# Designing a minibinder for Helicobacter 5-formyltetrahydrofolate cyclo-ligase

Target sequence: MESQKSEFRKYCKISLEKLSKAQNKIFLDSKLQRNLLIILSQEIQHLRKKTKRPLKILLYYPLAIEFNGKKVLKTLRKQKNIEIFLPFMGDISFKIVKFRLPLHREKFGVLQPSNSYRKINLIDIAIIPVIGIDNQFKRIGFGKGMYDRFFNTQKKIPRILFICRGIFYSSLNITQYHDIKGNSLITPFVALCPKDKYDNMDVCKLRIIRTCCWRRKLPLFTKTFSG

Starting binder: SSEEELKKLIKEAKKELKKAKKEKKDDDDSKYMKIFRNYQTRILEILKGKKPNDLFLFIFEFLSKSFDSDDDFDFFEEFVQSFFKILFEKLQK

The two are predicted to dock like this:
Amino acid sequence: MESQKSEFRKYCKISLEKLSKAQNKIFLDSKLQRNLLIILSQEIQHLRKKTKRPLKILLYYPLAIEFNGKKVLKTLRKQKNIEIFLPFMGDISFKIVKFRLPLHREKFGVLQPSNSYRKINLIDIAIIPVIGIDNQFKRIGFGKGMYDRFFNTQKKIPRILFICRGIFYSSLNITQYHDIKGNSLITPFVALCPKDKYDNMDVCKLRIIRTCCWRRKLPLFTKTFSG
Amino acid sequence: SSEEELKKLIKEAKKELKKAKKEKKDDDDSKYMKIFRNYQTRILEILKGKKPNDLFLFIFEFLSKSFDSDDDFDFFEEFVQSFFKILFEKLQK
Repeated sequence: MESQKSEFRKYCKISLEKLSKAQNKIFLDSKLQRNLLIILSQEIQHLRKKTKRPLKILLYYPLAIEFNGKKVLKTLRKQKNIEIFLPFMGDISFKIVKFRLPLHREKFGVLQPSNSYRKINLIDIAIIPVIGIDNQFKRIGFGKGMYDRFFNTQKKIPRILFICRGIFYSSLNITQYHDIKGNSLITPFVALCPKDKYDNMDVCKLRIIRTCCWRRKLPLFTKTFSG
Repeated sequence: SSEEELKKLIKEAKKELKKAKKEKKDDDDSKYMKIFRNYQTRILEILKGKKPNDLFLFIFEFLSKSFDSDDDFDFFEEFVQSFFKILFEKLQK
């Protein structure tokens, strides 16, 4: 299991490095941004039917091989009643702080807001980078487990939107119980979600989330989401 | 190789589907859909027996090199998404 996870992670990293060198990486990020904004808008609309308080949305500041979500950040800052949060790396701890300028470069080169001593107990929607997922729709990351540990300390789990420039799926169960499960995986050309119907399923069935809205509906996409 | 055959076929599909879009200004989608289904079937036959993750990477690289704008790609989006649907269904068997 650990050997299989390590091999899969290595494959994902190499594959993502190839995608980051693709001739039109900006186009990939443009498509991913469009898909993310469509799905994020649906999530926000749903939550606003249930609460009037500002929604708390976790984003991230991208590494080179990660989707560049800076335009999504700009779009969300214009929205009324939304508070944006980013990861903050302290000395040896990972926490979430409210987004504010200026950003500062931490010792691993990632830009982050100034530290805050306020404990953040609630995130409504979290946009989390992955390098892959397994057959339980659980996150495969770079191996540090920082998101997994953070969300395991939260009283309420947010809506979790996984982001990846590609699709890397393990048909094997290679994650552990503490690895976080996503509500969707958003990629440039397709978005997926678990089709959770039964308590005793060992393998998550998947459904394509329709993000294609400029053409007339094709029966394939309609039947896919209904089936 | 199967990769070269797939690259040629997707490139051809892009050209023919784009041409069908330019020629169509009325409500008749039948030519576009006939071409769509023909290429979908041919590409899926080539994909038979190949590992889906390798094909995902190849398709992502190829599409990122083949399109310069959202307008150019949006026409093919349904075509591309139907591929991923079928590939995921095969992965989960």

All structures and binding outcomes here are computed predictions, and none is an experimental measurement.

## Asp54Trp + Asp68Asn + Val80Phe

This design is a much poorer predicted binder than the start, which remains the template for further changes. Binder Asp54 hydrogen-bonds to target Tyr11, while Asp68 and Val80 only graze the target. The new design cannot be placed reliably. The two bulky rings may not fit, but no single change can be blamed.

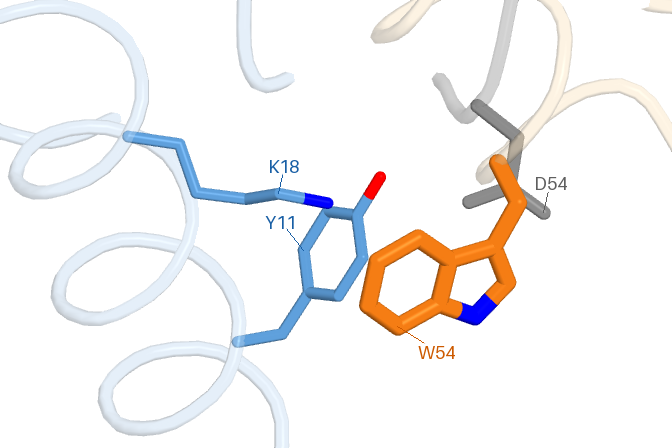
Asp54Trp laid onto the earlier pose near target Tyr11 and Lys18, with the old side chain gray, the new one orange and target residues blue. These views use one predicted model apiece and draw its polar contacts as dashes; the discussion ignores those that don't recur across predictions.

## Lys85Gln

Predicted binding is about the same, so the template stays. In the binder's fourth helix, glutamine preserves lysine's packing against target Ile208 and adds a hydrogen bond to its backbone. Elsewhere, some contacts with target Tyr11 are lost. The positive charge appears dispensable.

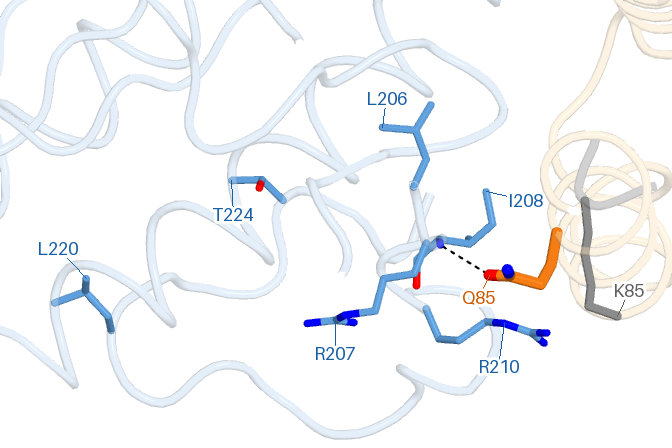
Lys85Gln beside target Leu206, Arg207, Ile208 and Arg210.

## Asp68Asn

Alone, this change gives a poorer predicted binder and is dropped. Either side chain at this loop position only brushes target Asn24 and Phe27. Binder Asn53 and Asp54 lose hydrogen bonds to target Tyr169 and Tyr11, but the local contacts do not explain why.

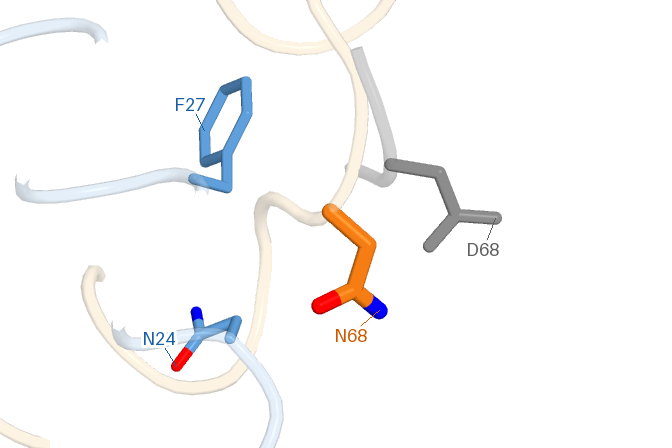
Asp68Asn near target Asn24 and Phe27.

## Leu63Phe + Phe73Tyr + Phe88Ile

Together these make a better predicted binder, which becomes the template. In the fourth helix, Tyr73 retains the packing on target Phe27, Lys31 and Phe189. Ile88 keeps target Leu192 and Leu206 and trades Ile167 for Ile208, a patch that plausibly suits a branched aliphatic chain. In the third helix, Phe63 touches target Phe189 more lightly than leucine did. The credit belongs to the set.

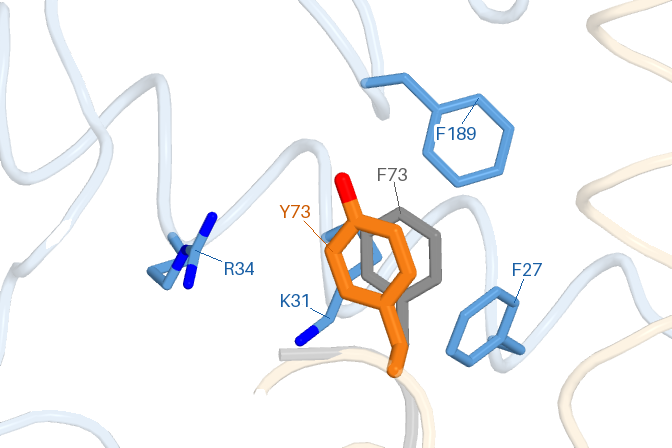
Phe73Tyr among target Phe27, Lys31, Arg34 and Phe189.

## Leu91Met

The result is a comparable predicted binder, and the template keeps leucine. Near the end of the binder's last helix, both side chains rest on target Tyr169. Either flexible, nonpolar chain seems adequate against this ring.

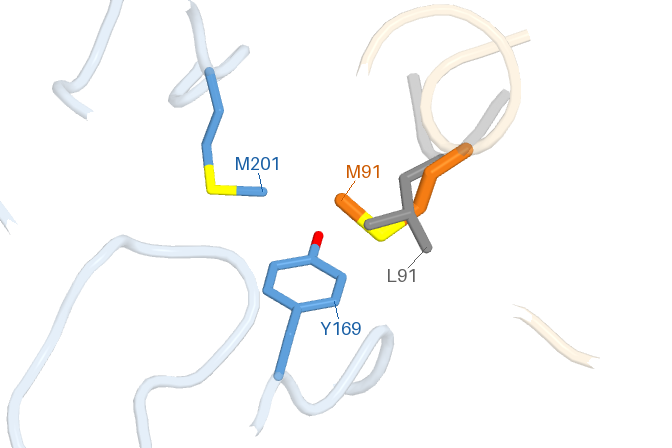
Leu91Met beside target Tyr169 and Met201.

## Phe84Met

This design is a better predicted binder and is carried forward. From the fourth helix, Phe84 packs against target Ile167, Phe189 and Val190, whereas methionine rests mainly on Val190. Contact alone does not explain the gain. A slimmer, flexible chain may fit this hydrophobic surface more easily than a rigid ring.

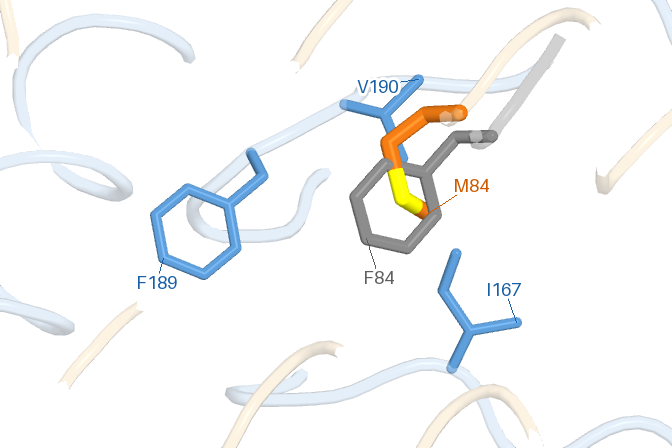
Phe84Met against target Ile167, Phe189 and Val190.

## Ser64Asp + Lys65Arg + Ile88Val

A much poorer predicted binder results, and the template is unchanged. Ser64, in the third helix, sits against target Asn24 and Leu28, but aspartate finds no lasting partner. Arg65 stays peripheral, and Val88 keeps isoleucine's partners. The binder shifts, and its Phe60 loses target Arg165, Ile167 and Thr187. A charge beside Leu28 is a plausible cause, though it is not isolated.

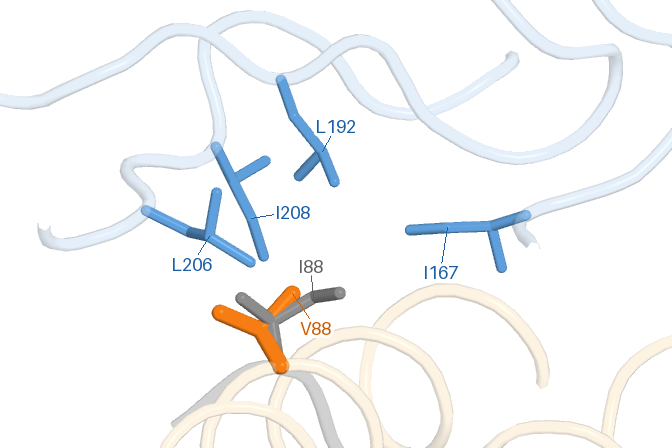
Ile88Val near target Ile167, Leu192, Leu206 and Ile208.

## Tyr73Phe + Lys85Gln + Leu91Ile

This combination is a poorer predicted binder and is set aside. Phe73 keeps tyrosine's partners, and Gln85 again bonds to the backbone of target Ile208. Ile91 loses target Tyr169, and the binder shifts. Since Lys85Gln was neutral earlier, suspicion falls on the missing hydroxyl at 73 or on isoleucine's branching near the backbone at 91.

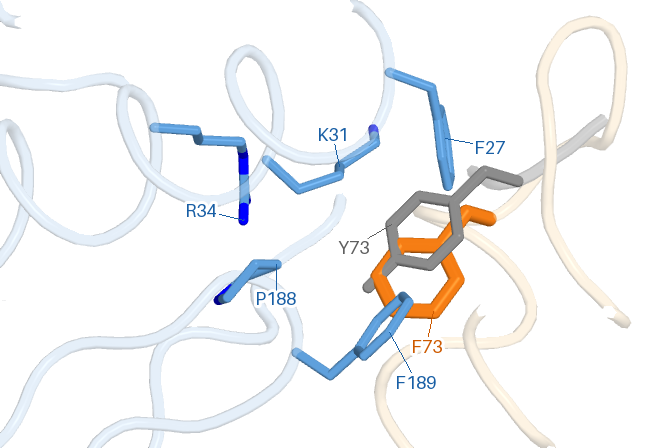
Tyr73Phe among target Phe27, Lys31, Arg34, Pro188 and Phe189.

## Glu61Met

Methionine here yields a better predicted binder, the new template. Glu61, in the third helix, packs on target Lys18 and forms a salt bridge with it. Methionine gives up the bridge but keeps the packing and also reaches target Leu19. Covering nonpolar surface is probably worth more here than an exposed ion pair.

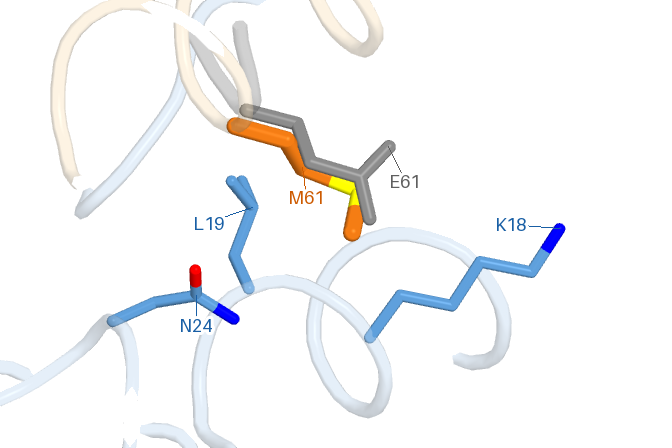
Glu61Met beside target Lys18, Leu19 and Asn24.

## Phe67Ala

The design is a far poorer predicted binder, so Phe67 stays. From the loop between the last two helices, its ring packs on target Phe27, which alanine cannot reach. Binder Tyr73 also loses target Lys31 and Phe189, suggesting that the ring steadies a larger aromatic cluster.

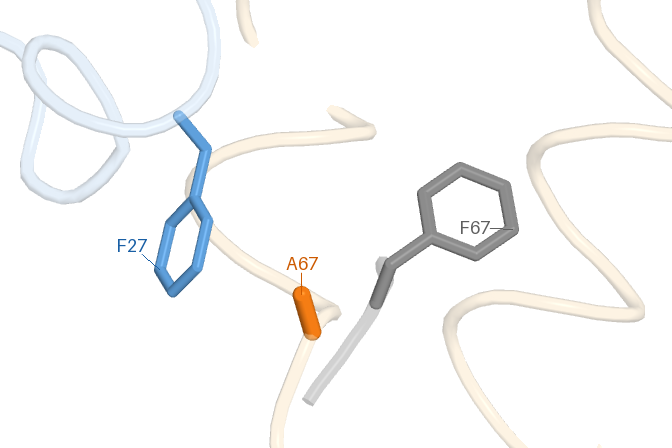
Phe67Ala facing target Phe27.

## Asn53Glu

This change produces a much poorer predicted binder and is discarded. Early in the third helix, Asn53 packs on target Tyr11 and Phe168 and hydrogen-bonds to the backbone of Tyr169. Glutamate retains only a backbone hydrogen bond with Tyr11, and the binder moves. A longer, charged chain that cannot donate a hydrogen bond seems ill suited to this aromatic site.

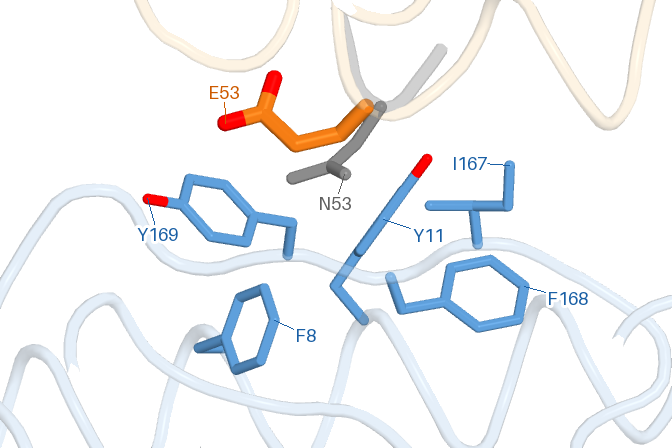
Asn53Glu among target Phe8, Tyr11, Ile167, Phe168 and Tyr169.

## Ile46Leu + Leu57Gln + Glu77Ala

These changes give a far poorer predicted binder, and none is kept. Position 46, in the second helix, has no stable target contact either way. Leu57 packs on target Ser15, Leu19 and Phe168, whereas glutamine bonds to the backbone of Tyr169 in a shifted pose. Ala77 loses glutamate's salt bridge to target Arg34 and its packing on Cys212. Either interface loss could matter.

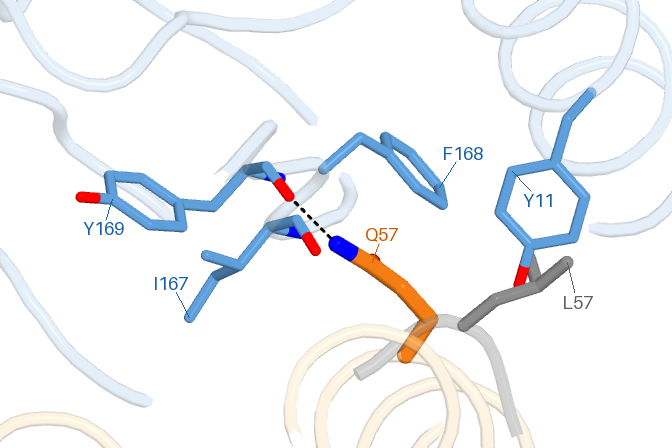
Leu57Gln near target Tyr11, Ile167, Phe168 and Tyr169, with the old binder laid onto the new pose.

## Leu57Gln

On its own, Leu57Gln also makes a much poorer predicted binder, and leucine stays. Glutamine only skims the target, and binder Met61 loses target Lys18. A polar amide apparently cannot replace leucine against target Leu19 and Phe168. This change could account for the previous result, leaving the cost of Glu77Ala unknown.

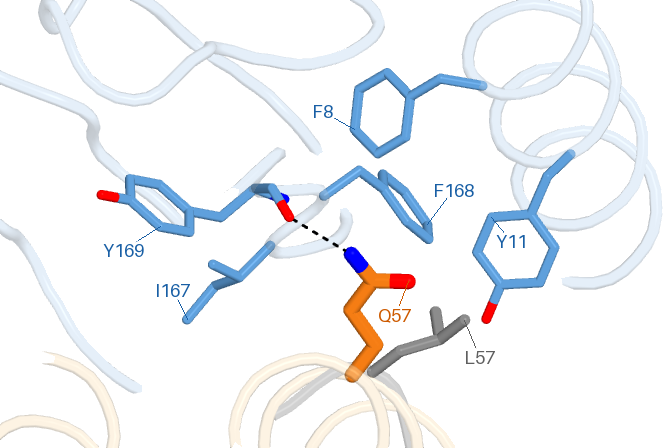
Leu57Gln near target Phe8, Tyr11, Ile167, Phe168 and Tyr169, with the old binder laid onto the new pose.

## Lys65Phe

The outcome is a far poorer predicted binder, so the template holds. Lys65, late in the third helix, lightly touches target Gln23 and Asn24, and phenylalanine merely grazes Phe27. Binder Ser64 loses its hydrogen bond to target Asn24 and its packing on Leu28. The ring may disturb its neighbors without finding a pocket of its own.

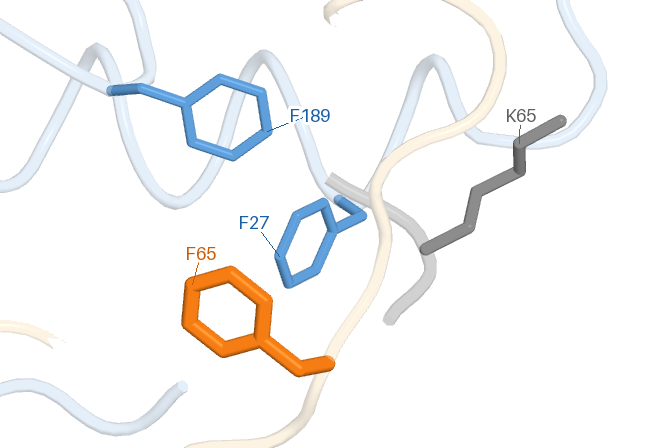
Lys65Phe near target Phe27 and Phe189, with the old binder laid onto the new pose.

## Glu78Asp

This is an equivalent predicted binder, and glutamate is retained. In the fourth helix, the shorter aspartate keeps target Trp214 but loses Cys212, a contact that seems to contribute little.

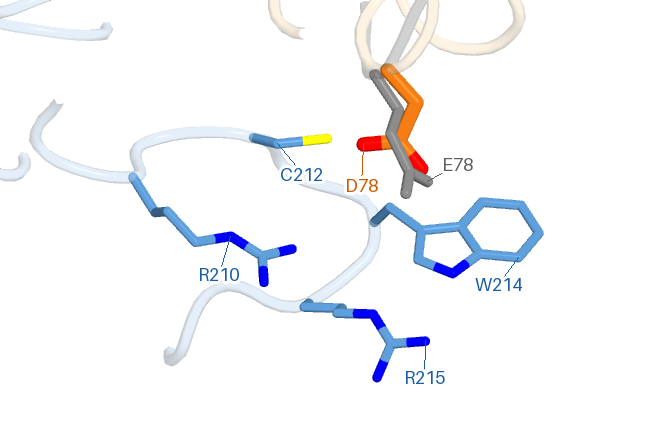
Glu78Asp near target Arg210, Cys212, Trp214 and Arg215.

## Asp27Gly

Glycine gives a much poorer predicted binder and is not adopted. Neither residue at this binder loop position holds a contact with the target, so direct interactions offer no explanation. Added flexibility might unsettle the fold, since binder Ser64 loses its bond to target Asn24, and Glu78 and Gln81 lose packing on target Cys212.

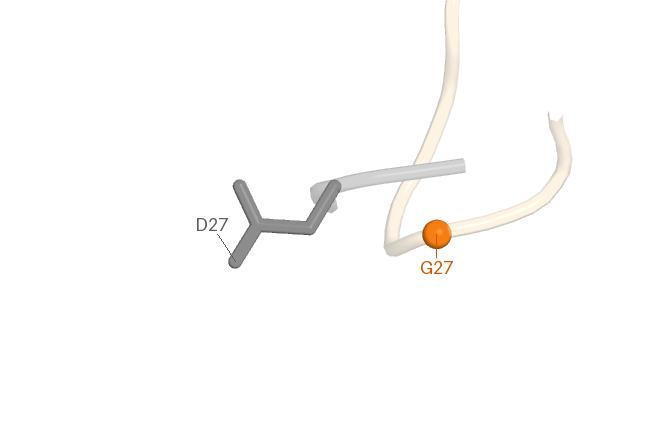
Asp27Gly, with no target residue close enough to be drawn.

## The final design

The best design carries Glu61Met + Leu63Phe + Phe73Tyr + Phe84Met + Phe88Ile. It is a far better predicted binder than the start, with a confidently modelled interface.

Final sequence: SSEEELKKLIKEAKKELKKAKKEKKDDDDSKYMKIFRNYQTRILEILKGKKPNDLFLFIFMFFSKSFDSDDDYDFFEEFVQSFMKILIEKLQK

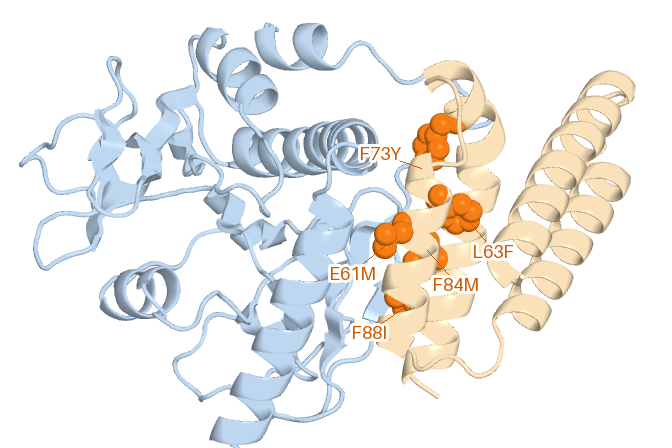
The final complex, with the target pale blue, the binder pale orange and side chains that differ from the start as orange spheres.

## What this target wants

The predictions favor a largely nonpolar face on the binder's last two helices. Leu57 and Met61 cover target Leu19, while aromatic rings at 67 and 73 meet target Phe27. Phe60, never varied, lies across target residues 165–167 and 187–189. Flexible methionine is preferred to phenylalanine at 84, and Ile88 and leucine or methionine at 91 continue the hydrophobic strip.

Among polar positions, the predictions favor neutral Asn53 beside target Tyr11. The best model also pairs binder Asp54 with that tyrosine, Ser64 with target Asn24, and the acids at 70, 74 and 77 with target Lys31 and Arg34, though none was changed alone. Positions 78 and 85 tolerate modest polar substitutions.

The predictions argue against glutamate at 53, glutamine at 57, phenylalanine at 65 and removing the ring at 67. They also favor keeping the binder's loop aspartates at 27 and 68, despite their having little or no contact with the target.